The surface this nanobody covers on its target, a DUF2147 domain-containing protein, is built from beta strands and their connecting loops. The strands offer leucine, isoleucine, valine and tyrosine side chains for hydrophobic packing, while serine, lysine and acidic residues supply polar partners.

Target sequence: MRSIIIAAALALSAFTAQAAEPIEGNWKTASGATAQIAPCGGAYCVTLKSGKHNGKQIGKMSGSGESYKGEITDPETDKTYAGSGSVSGNSLKMRGCVMAVLCKTQTWSRL

Starting nanobody sequence: QVQLVESGGGLVQAGGSLRLACIASGRLSGIDYMAWFRQAPGKEREFVAAIKGSDGSTYYGESVKGRFTISRDNAKNTVYLQMNRLKPEDTAVYFCAALEFSSSGDDPFKAPFFWGQGTQVTVSS

Computed backbone of the complex, before any changes:
Amino acid sequence: MRSIIIAAALALSAFTAQAAEPIEGNWKTASGATAQIAPCGGAYCVTLKSGKHNGKQIGKMSGSGESYKGEITDPETDKTYAGSGSVSGNSLKMRGCVMAVLCKTQTWSRL
Amino acid sequence: QVQLVESGGGLVQAGGSLRLACIASGRLSGIDYMAWFRQAPGKEREFVAAIKGSDGSTYYGESVKGRFTISRDNAKNTVYLQMNRLKPEDTAVYFCAALEFSSSGDDPFKAPFFWGQGTQVTVSS
């Protein structure tokens, strides 16, 4: 009697769930548009989800917790500005700067 | 929709002073900054100074800090650039600019400049 024992090696892939960072989610911009912030290639991409520029990426931010830095883009001209974000609960302070020193901050609210 | 008219340029010897004025007219609500830029022949336009509309905070380019002062007269819708201890390197066309960050419609970060026609400043050695 020839017993053939076929050992099937099951590779168990460990899936680690990462907690969502505070910047992630849907936000109402200062102008009333909807923007989605979601992971993209090791950063967080800001994408418009309403209006004339629906589907257009307007920012890419890096950071963790409550503090983020990166770039914002004017979707009309494609001009890019230095940007930063500060999350406090349901509020996101988005800051854009022209010429490094001429800045304005908008407050976005979590949807 | 914003009109900017510069004045006060001219010829001055090194070490001298000039005061530029920029009169703003048209729709002025919503302007975040008034600014001065300059452009020498064959060079890119360079930031000189800005004043923030909401609180009067001032900002200066490194090459002019301590020598130039920006100020505003709200009653006259006029922004001034006091230029002291002028150097030949300050020779340029000086442009007044207005910056309005717009959040109109679906464009949360729009930051166009509105420009004046420019005034020539020439500093002789």

All structures and outcomes here come from computation, and none from measured binding. Residues are numbered sequentially along each chain, without an antibody numbering scheme.

At the start, the binder's Tyr33, Ala50, Tyr59 and Leu99 gather around target Leu102, and its Asp32 forms a salt bridge with target Lys104. The long third binding loop, CDR3, makes most of the other contacts. Each candidate is made from the best design so far, called the reference, and compared with it.

The first candidate carries S103Y in CDR3, where Ser103 uses its backbone to hydrogen-bond with target Ser31. With S103Y, the binder is predicted to bind the target more tightly. Tyrosine gives up that bond and lies against target Ala30, Lys104 and Gln106, so the added packing probably outweighs the lost polar contact in this setting. The mutation enters the reference.

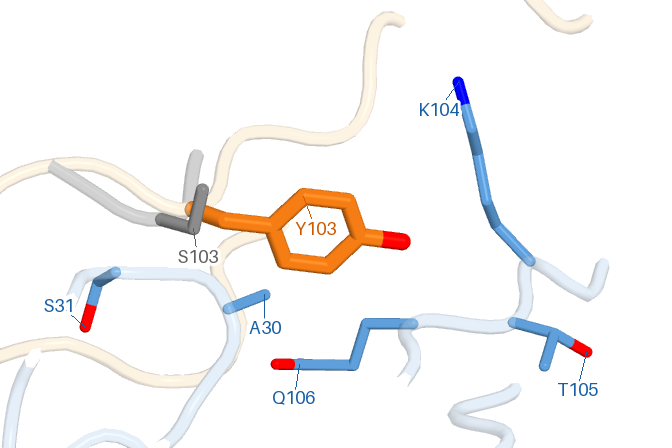
S103Y is shown with the old side chain in gray, the new one in orange, and target residues including Ala30, Ser31, Lys104 and Gln106 in blue. Each close-up shows one of several predicted models, with close polar atoms joined by dashes; the text goes by what most predictions agree on, which may be fewer bonds.

Next comes D107S. The binder's Asp107, also in CDR3, rests on target Pro75, close to target Asp74 and Glu76. Once this mutation is made, binding is expected to increase relative to the reference. Ser107 hydrogen-bonds to Asp74 and sits against Glu76. The likely explanation is electrostatic: neighbouring carboxylates repel, whereas a neutral hydroxyl can donate a hydrogen bond to one of them. Nearby, the backbone bond to target Ser31 passes from binder Gly105 to Ser104. D107S is carried forward.

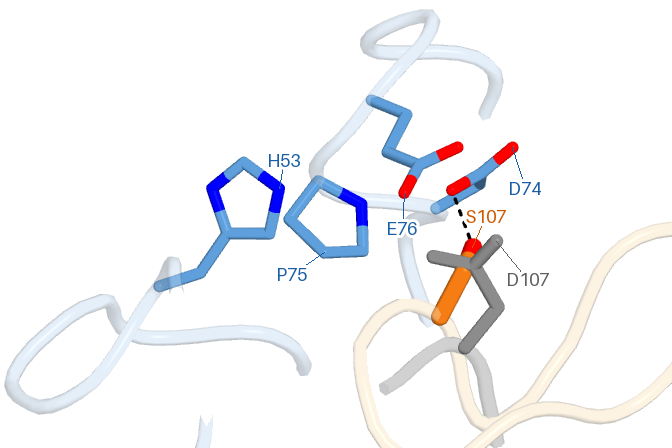
D107S is shown beside target His53, Asp74, Pro75 and Glu76.

Y33F and Y59R arrive together. In CDR1, Tyr33 contacts target Leu102 and hydrogen-bonds to the backbone of target Cys103; in CDR2, Tyr59 covers target Val101 and Leu102. The pair greatly weakens predicted binding. Phe33 still packs there but has no hydroxyl for the hydrogen bond, and Arg59 only grazes Val101. Either the missing bond or the missing aromatic cover could be responsible, and this candidate cannot separate them. Both tyrosines stay.

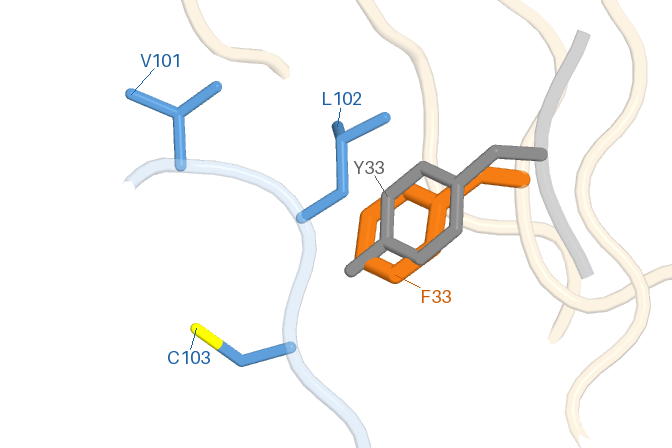
Y33F is shown with target Val101, Leu102 and Cys103.

F101W enlarges a CDR3 ring that lies against target Val98, Cys103 and Lys104. The predicted outcome for engagement of the target is a loss. Tryptophan keeps those neighbours, reaches target Tyr81, Gly96 and Cys97, and hydrogen-bonds to the backbone of target Leu102. However, the salt bridge from binder Lys110 to target Asp74 disappears. The larger ring may unsettle the rest of the loop, a reminder that more contact need not mean a better fit. Phe101 is retained.

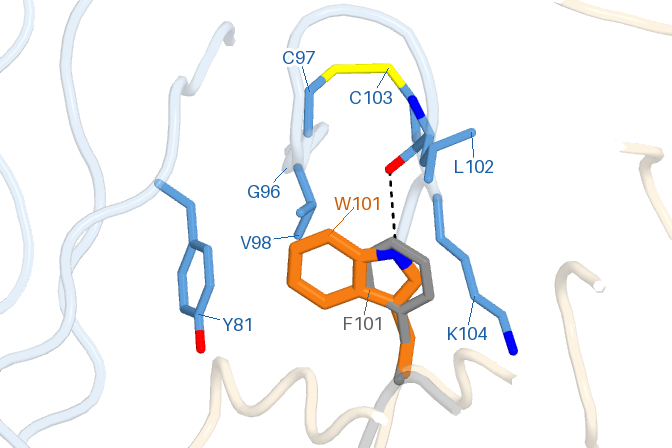
F101W is shown among target Tyr81, Gly96, Cys97, Val98, Leu102, Cys103 and Lys104.

F109Y adds a hydroxyl to the CDR3 phenylalanine that nestles against target Ile72, Tyr81 and Gly96. Summed up briefly, the prediction is much worse. Tyr109 hydrogen-bonds to the backbone of target Met94 and Arg95 but leaves Tyr81, and binder Lys110 again loses its salt bridge to target Asp74. Binder Phe101 also parts from target Val98. Satisfying a polar group in this largely nonpolar spot plausibly draws the ring and its loop out of place. The reference is unchanged.

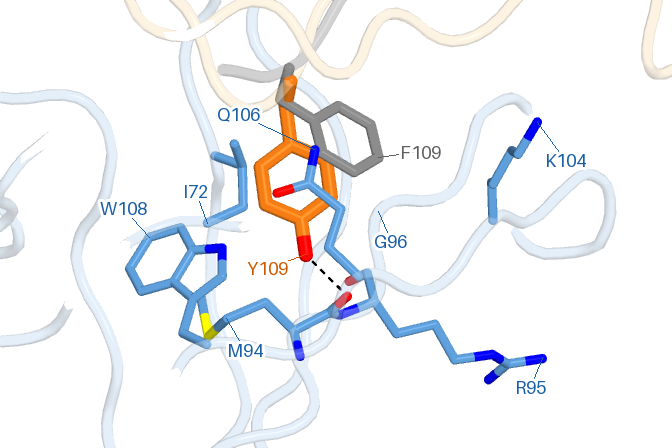
F109Y is shown with target residues including Ile72, Met94, Arg95, Gly96 and Gln106.

F109R replaces the same ring, seated on target Ile72, Tyr81 and Gly96, with a flexible, positively charged side chain. The computed annotation for F109R is strongly affinity-reducing. Arginine turns toward target Asp74 and Glu76, forming a salt bridge with the former, and the binder shifts on the target. The new ion pair apparently cannot repay the abandoned hydrophobic packing. Taken with the tyrosine result, this suggests a preference for a plain nonpolar ring, and Phe109 remains.

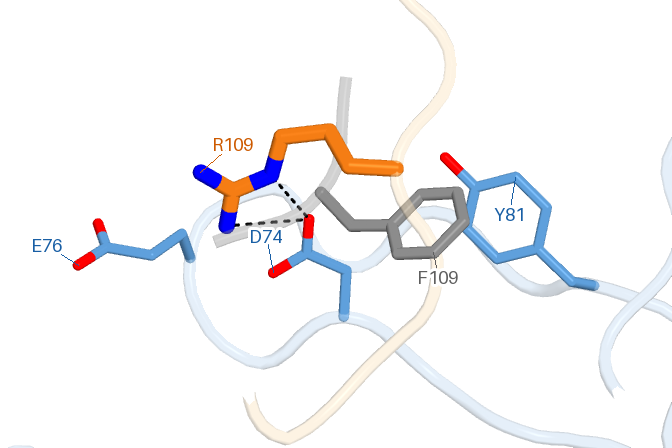
F109R is shown near target Asp74, Glu76 and Tyr81, with the old binder laid onto the new pose.

Another candidate combines Y103K and S104A. In the reference, Tyr103 leans on target Gln106, and the backbone of Ser104 bonds to target Ser31. With these mutations, the binder is modelled as binding far less tightly. Lys103 scarcely reaches Gln106, while Ala104 loses the bond and just brushes target Ala30. More distant packing goes too, including that of binder Leu99 on target Val98. The loop may sit differently, but neither mutation can be blamed alone, and neither is kept.

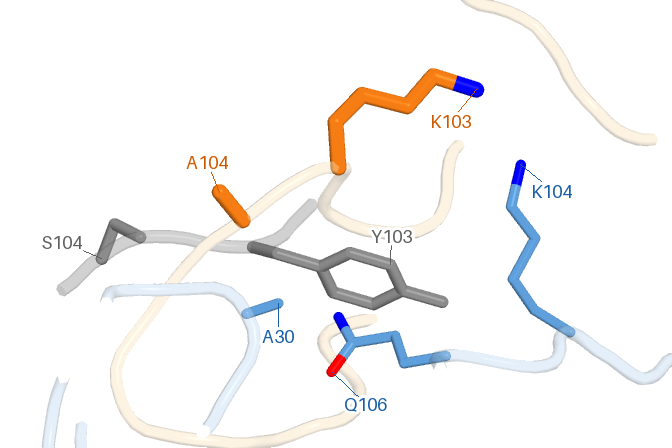
Y103K and S104A are shown near target Ala30, Lys104 and Gln106, with the old binder laid onto the new pose.

G105P alters a CDR3 glycine that makes only glancing contact with target Ser31 and Ala33. With proline in place, binding is expected to rise above that of the reference. Pro105 touches the same residues just as lightly, so contacts do not explain the gain. Glycine allows many backbone shapes and proline few, and a loop already held near its bound shape might pay less to settle on the target. G105P joins the reference.

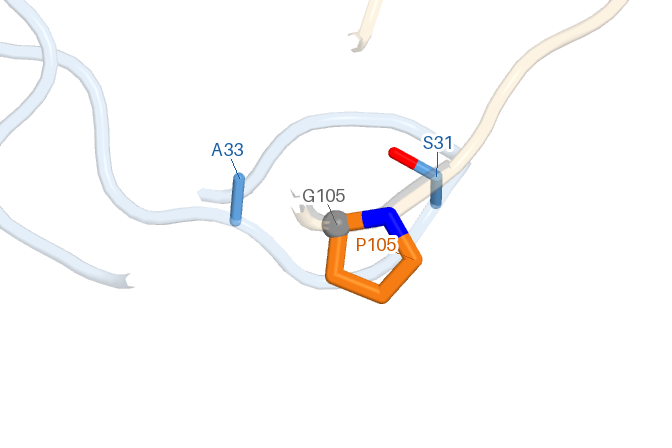
G105P is shown beside target Ser31 and Ala33.

A111V adds bulk farther along CDR3, where Ala111 both rests against target Tyr81 and hydrogen-bonds to it through the binder backbone. The mutation weakens predicted binding. Valine contacts target Tyr81 and Val98, but the backbone bond is gone, as is the salt bridge between binder Lys110 and target Asp74. A branched side chain probably keeps this stretch from approaching as closely as alanine allows. Ala111 stays.

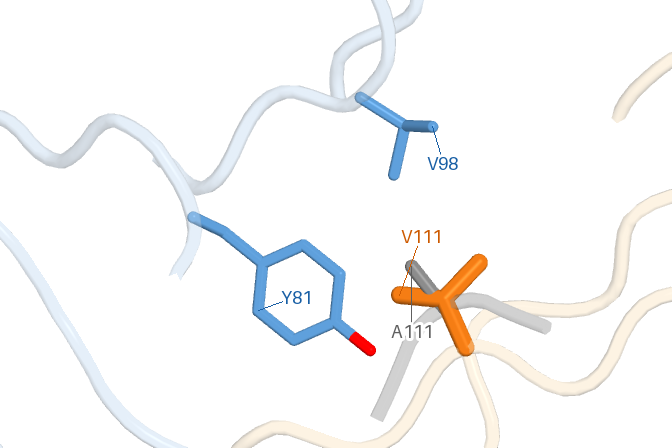
A111V is shown with target Tyr81 and Val98.

P108I and F109H change adjacent CDR3 residues. Pro108 sits on target Thr29 and Leu48 and makes a backbone hydrogen bond to target Gln106, while Phe109 meets target Ile72, Tyr81 and Gly96. The computed outcome is a large loss. The candidate cannot be placed reliably on the target, so there are no new contacts to interpret. Removing proline's rigidity and making the neighbouring ring more polar could each contribute. The pair is discarded.

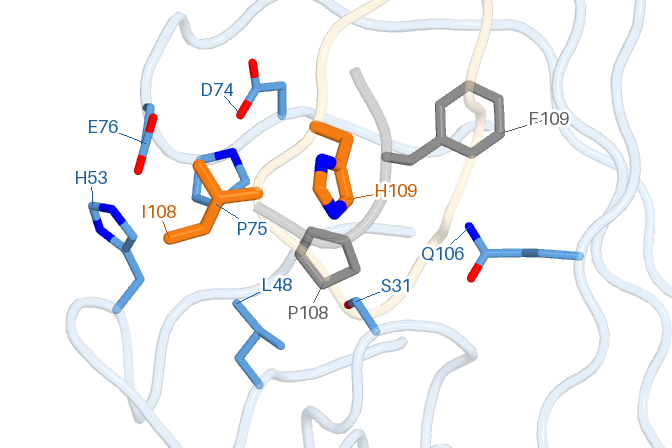
P108I and F109H are laid onto the earlier design's pose, with target residues including Ser31, Leu48, Asp74 and Gln106.

S102R is paired with Y103S, which restores the original serine. Binder Ser102 has no consistent partner on the target, and Tyr103 lies against target Gln106. In a word, the prediction is better. Ser103 hydrogen-bonds to target Ser31, while Arg102 finds no lasting contact either. Elsewhere, binder Phe101 gains packing with target Leu102, and binder Asp106 no longer sits near the like charge of target Glu76. The loop has changed since tyrosine was favored and may now suit serine, although arginine could instead be acting indirectly. Both mutations are carried forward.

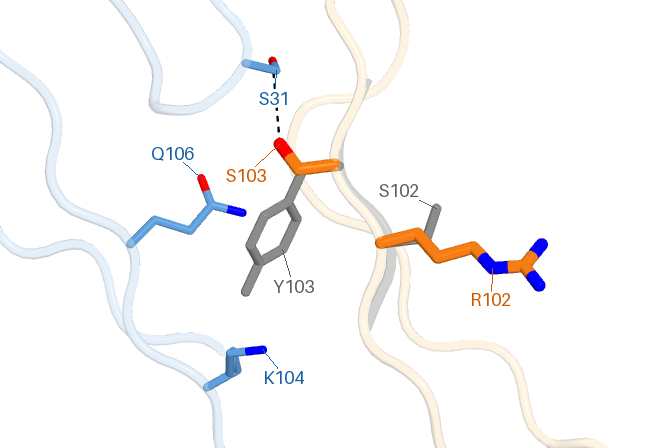
S102R and Y103S are shown with target Ser31, Lys104 and Gln106.

A111P returns to the alanine that packs against target Tyr81 and bonds to it through the backbone. Its predicted annotation is strongly affinity-reducing. Pro111 leaves Tyr81 for target Asp74 and Lys79, and binder Ser103 loses its bond to target Ser31. Proline has no backbone NH and restricts the chain's shape. Since valine also lost the Tyr81 bond, the shared problem is probably disturbance of a close backbone fit. The reference keeps alanine.

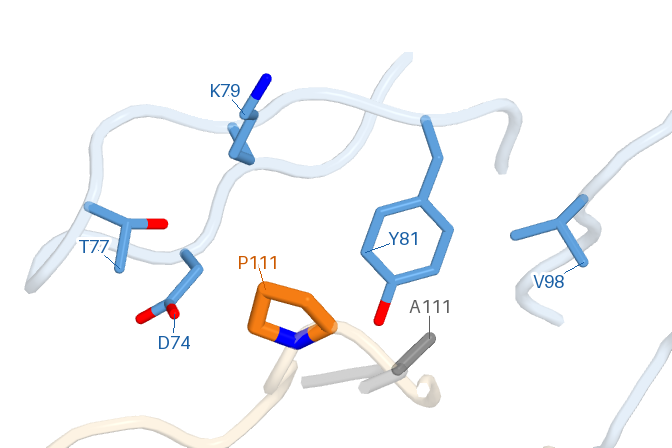
A111P is shown among target Asp74, Thr77, Lys79, Tyr81 and Val98.

S104T and D106N are made together in CDR3. Ser104 has its backbone bond to target Ser31, and Asp106 lies against target Lys52 and hydrogen-bonds to that residue's backbone. With both mutations, the binder is predicted to bind about as tightly as before. Thr104 and Asn106 preserve these interactions, which makes chemical sense: threonine offers the same backbone groups, and asparagine keeps aspartate's approximate shape and can still hydrogen-bond. With no clear gain, the reference stands.

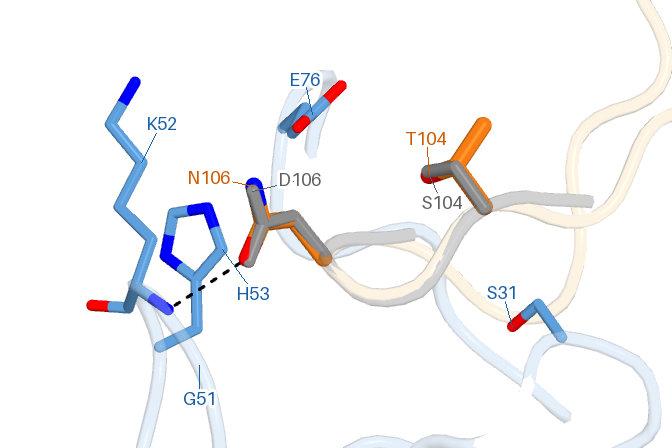
S104T and D106N are shown with target Ser31, Gly51, Lys52, His53 and Glu76.

S104T is then combined with A111P, changing residues whose backbones bond to target Ser31 and Tyr81, respectively. For this candidate, binding is expected to fall far below that of the reference. Thr104 keeps its bond, whereas Pro111 touches target Tyr81 and Val98 without one. Proline is the likely cause, since it produced a large predicted loss by itself. Neither mutation is adopted.

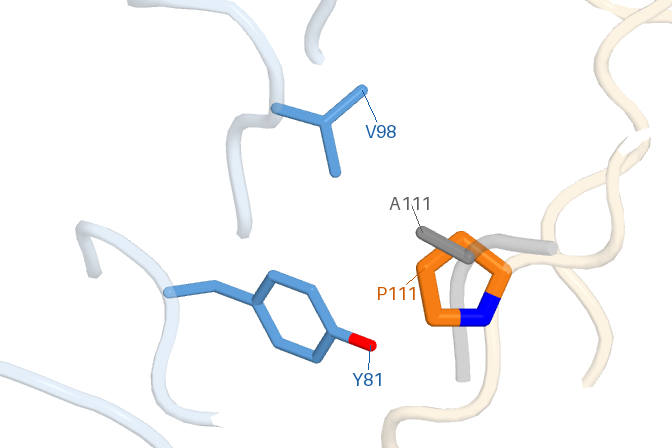
A111P is shown beside target Tyr81 and Val98.

D106N alone removes the charge from the binder aspartate that contacts target Lys52 and bonds to its backbone. The mutation leaves predicted binding essentially unchanged. Asn106 makes the same contacts, suggesting that the negative charge matters little here despite the neighbouring lysine. The reference retains Asp106.

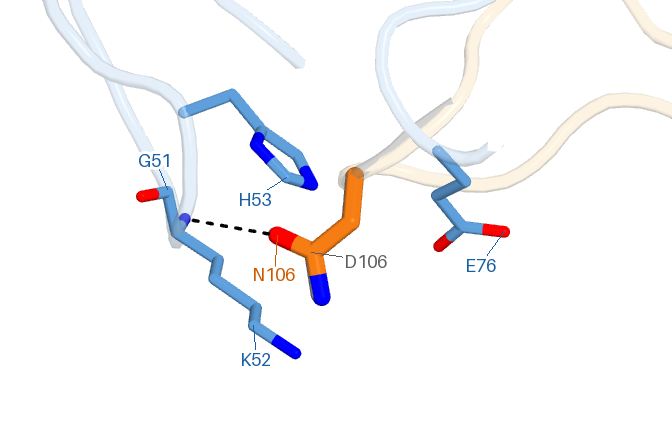
D106N is shown with target Gly51, Lys52, His53 and Glu76.

P105G puts glycine back where the binder's proline skims target Ser31 and Ala33. The modelled outcome for engagement is a loss. Gly105 gains a backbone bond to Ser31, and binder Asp106 picks up contacts, but binder Ser103 and Ser104 both lose their bonds to Ser31. This reversal agrees with the forward mutation and supports the idea that proline helps by organizing the loop. Pro105 is kept.

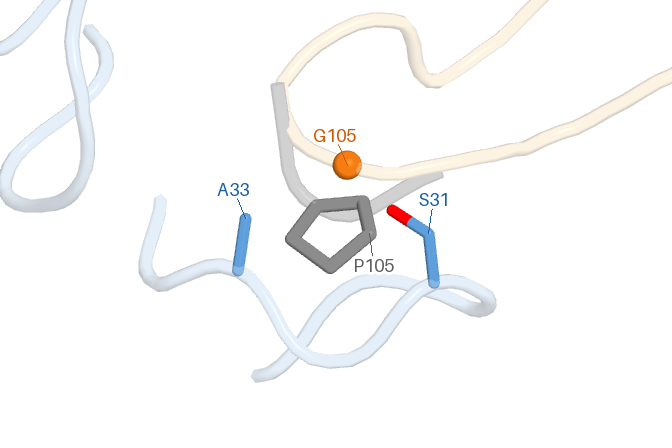
P105G is shown beside target Ser31 and Ala33.

The best design overall carries S102R, G105P and D107S, with position 103 back at its original serine. It is predicted to bind far better than the starting nanobody, and its interface is modelled with confidence.

Final sequence: QVQLVESGGGLVQAGGSLRLACIASGRLSGIDYMAWFRQAPGKEREFVAAIKGSDGSTYYGESVKGRFTISRDNAKNTVYLQMNRLKPEDTAVYFCAALEFRSSPDSPFKAPFFWGQGTQVTVSS

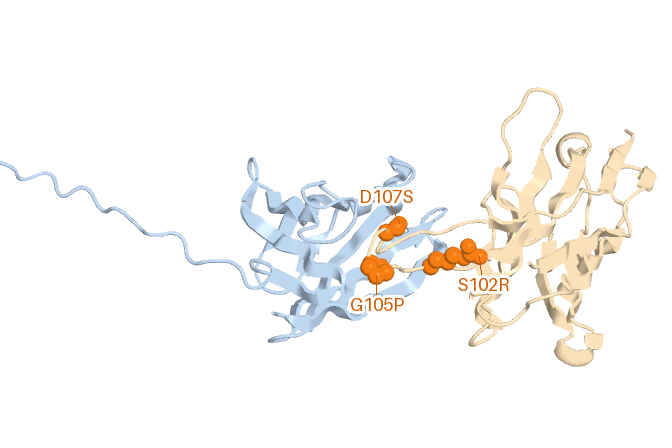
The whole final complex is shown with the target in pale blue, the binder in pale orange, and side chains that differ from the start as orange spheres.

The predictions favor a binder that covers this target's hydrophobic surface with well-fitted rings. Binder Phe109 sits on target Ile72, Tyr81 and Gly96, and binder Phe101 spans target Val98, Leu102, Cys103 and Lys104. Polar or charged replacements at 109 and a larger ring at 101 are disfavored, even when they add contacts. The binder's Tyr33 and Tyr59 around target Leu102, and its Pro108 against target Leu48, also look worth preserving, though they were changed only in paired mutations.

Around that core, the predictions favor a small neutral hydrogen-bond donor at binder position 107, facing target Asp74 and Glu76, with binder Lys110 supplying the opposite charge to those acids. They favor proline at 105, probably for loop shape, and alanine at 111, where the backbone meets target Tyr81. Arg102 and Ser103 are supported as a pair, while threonine at 104 and asparagine at 106 appear tolerated. The main things to avoid are a negative charge at 107, valine or proline at 111, and new local contacts that come at the expense of the fit of CDR3 as a whole.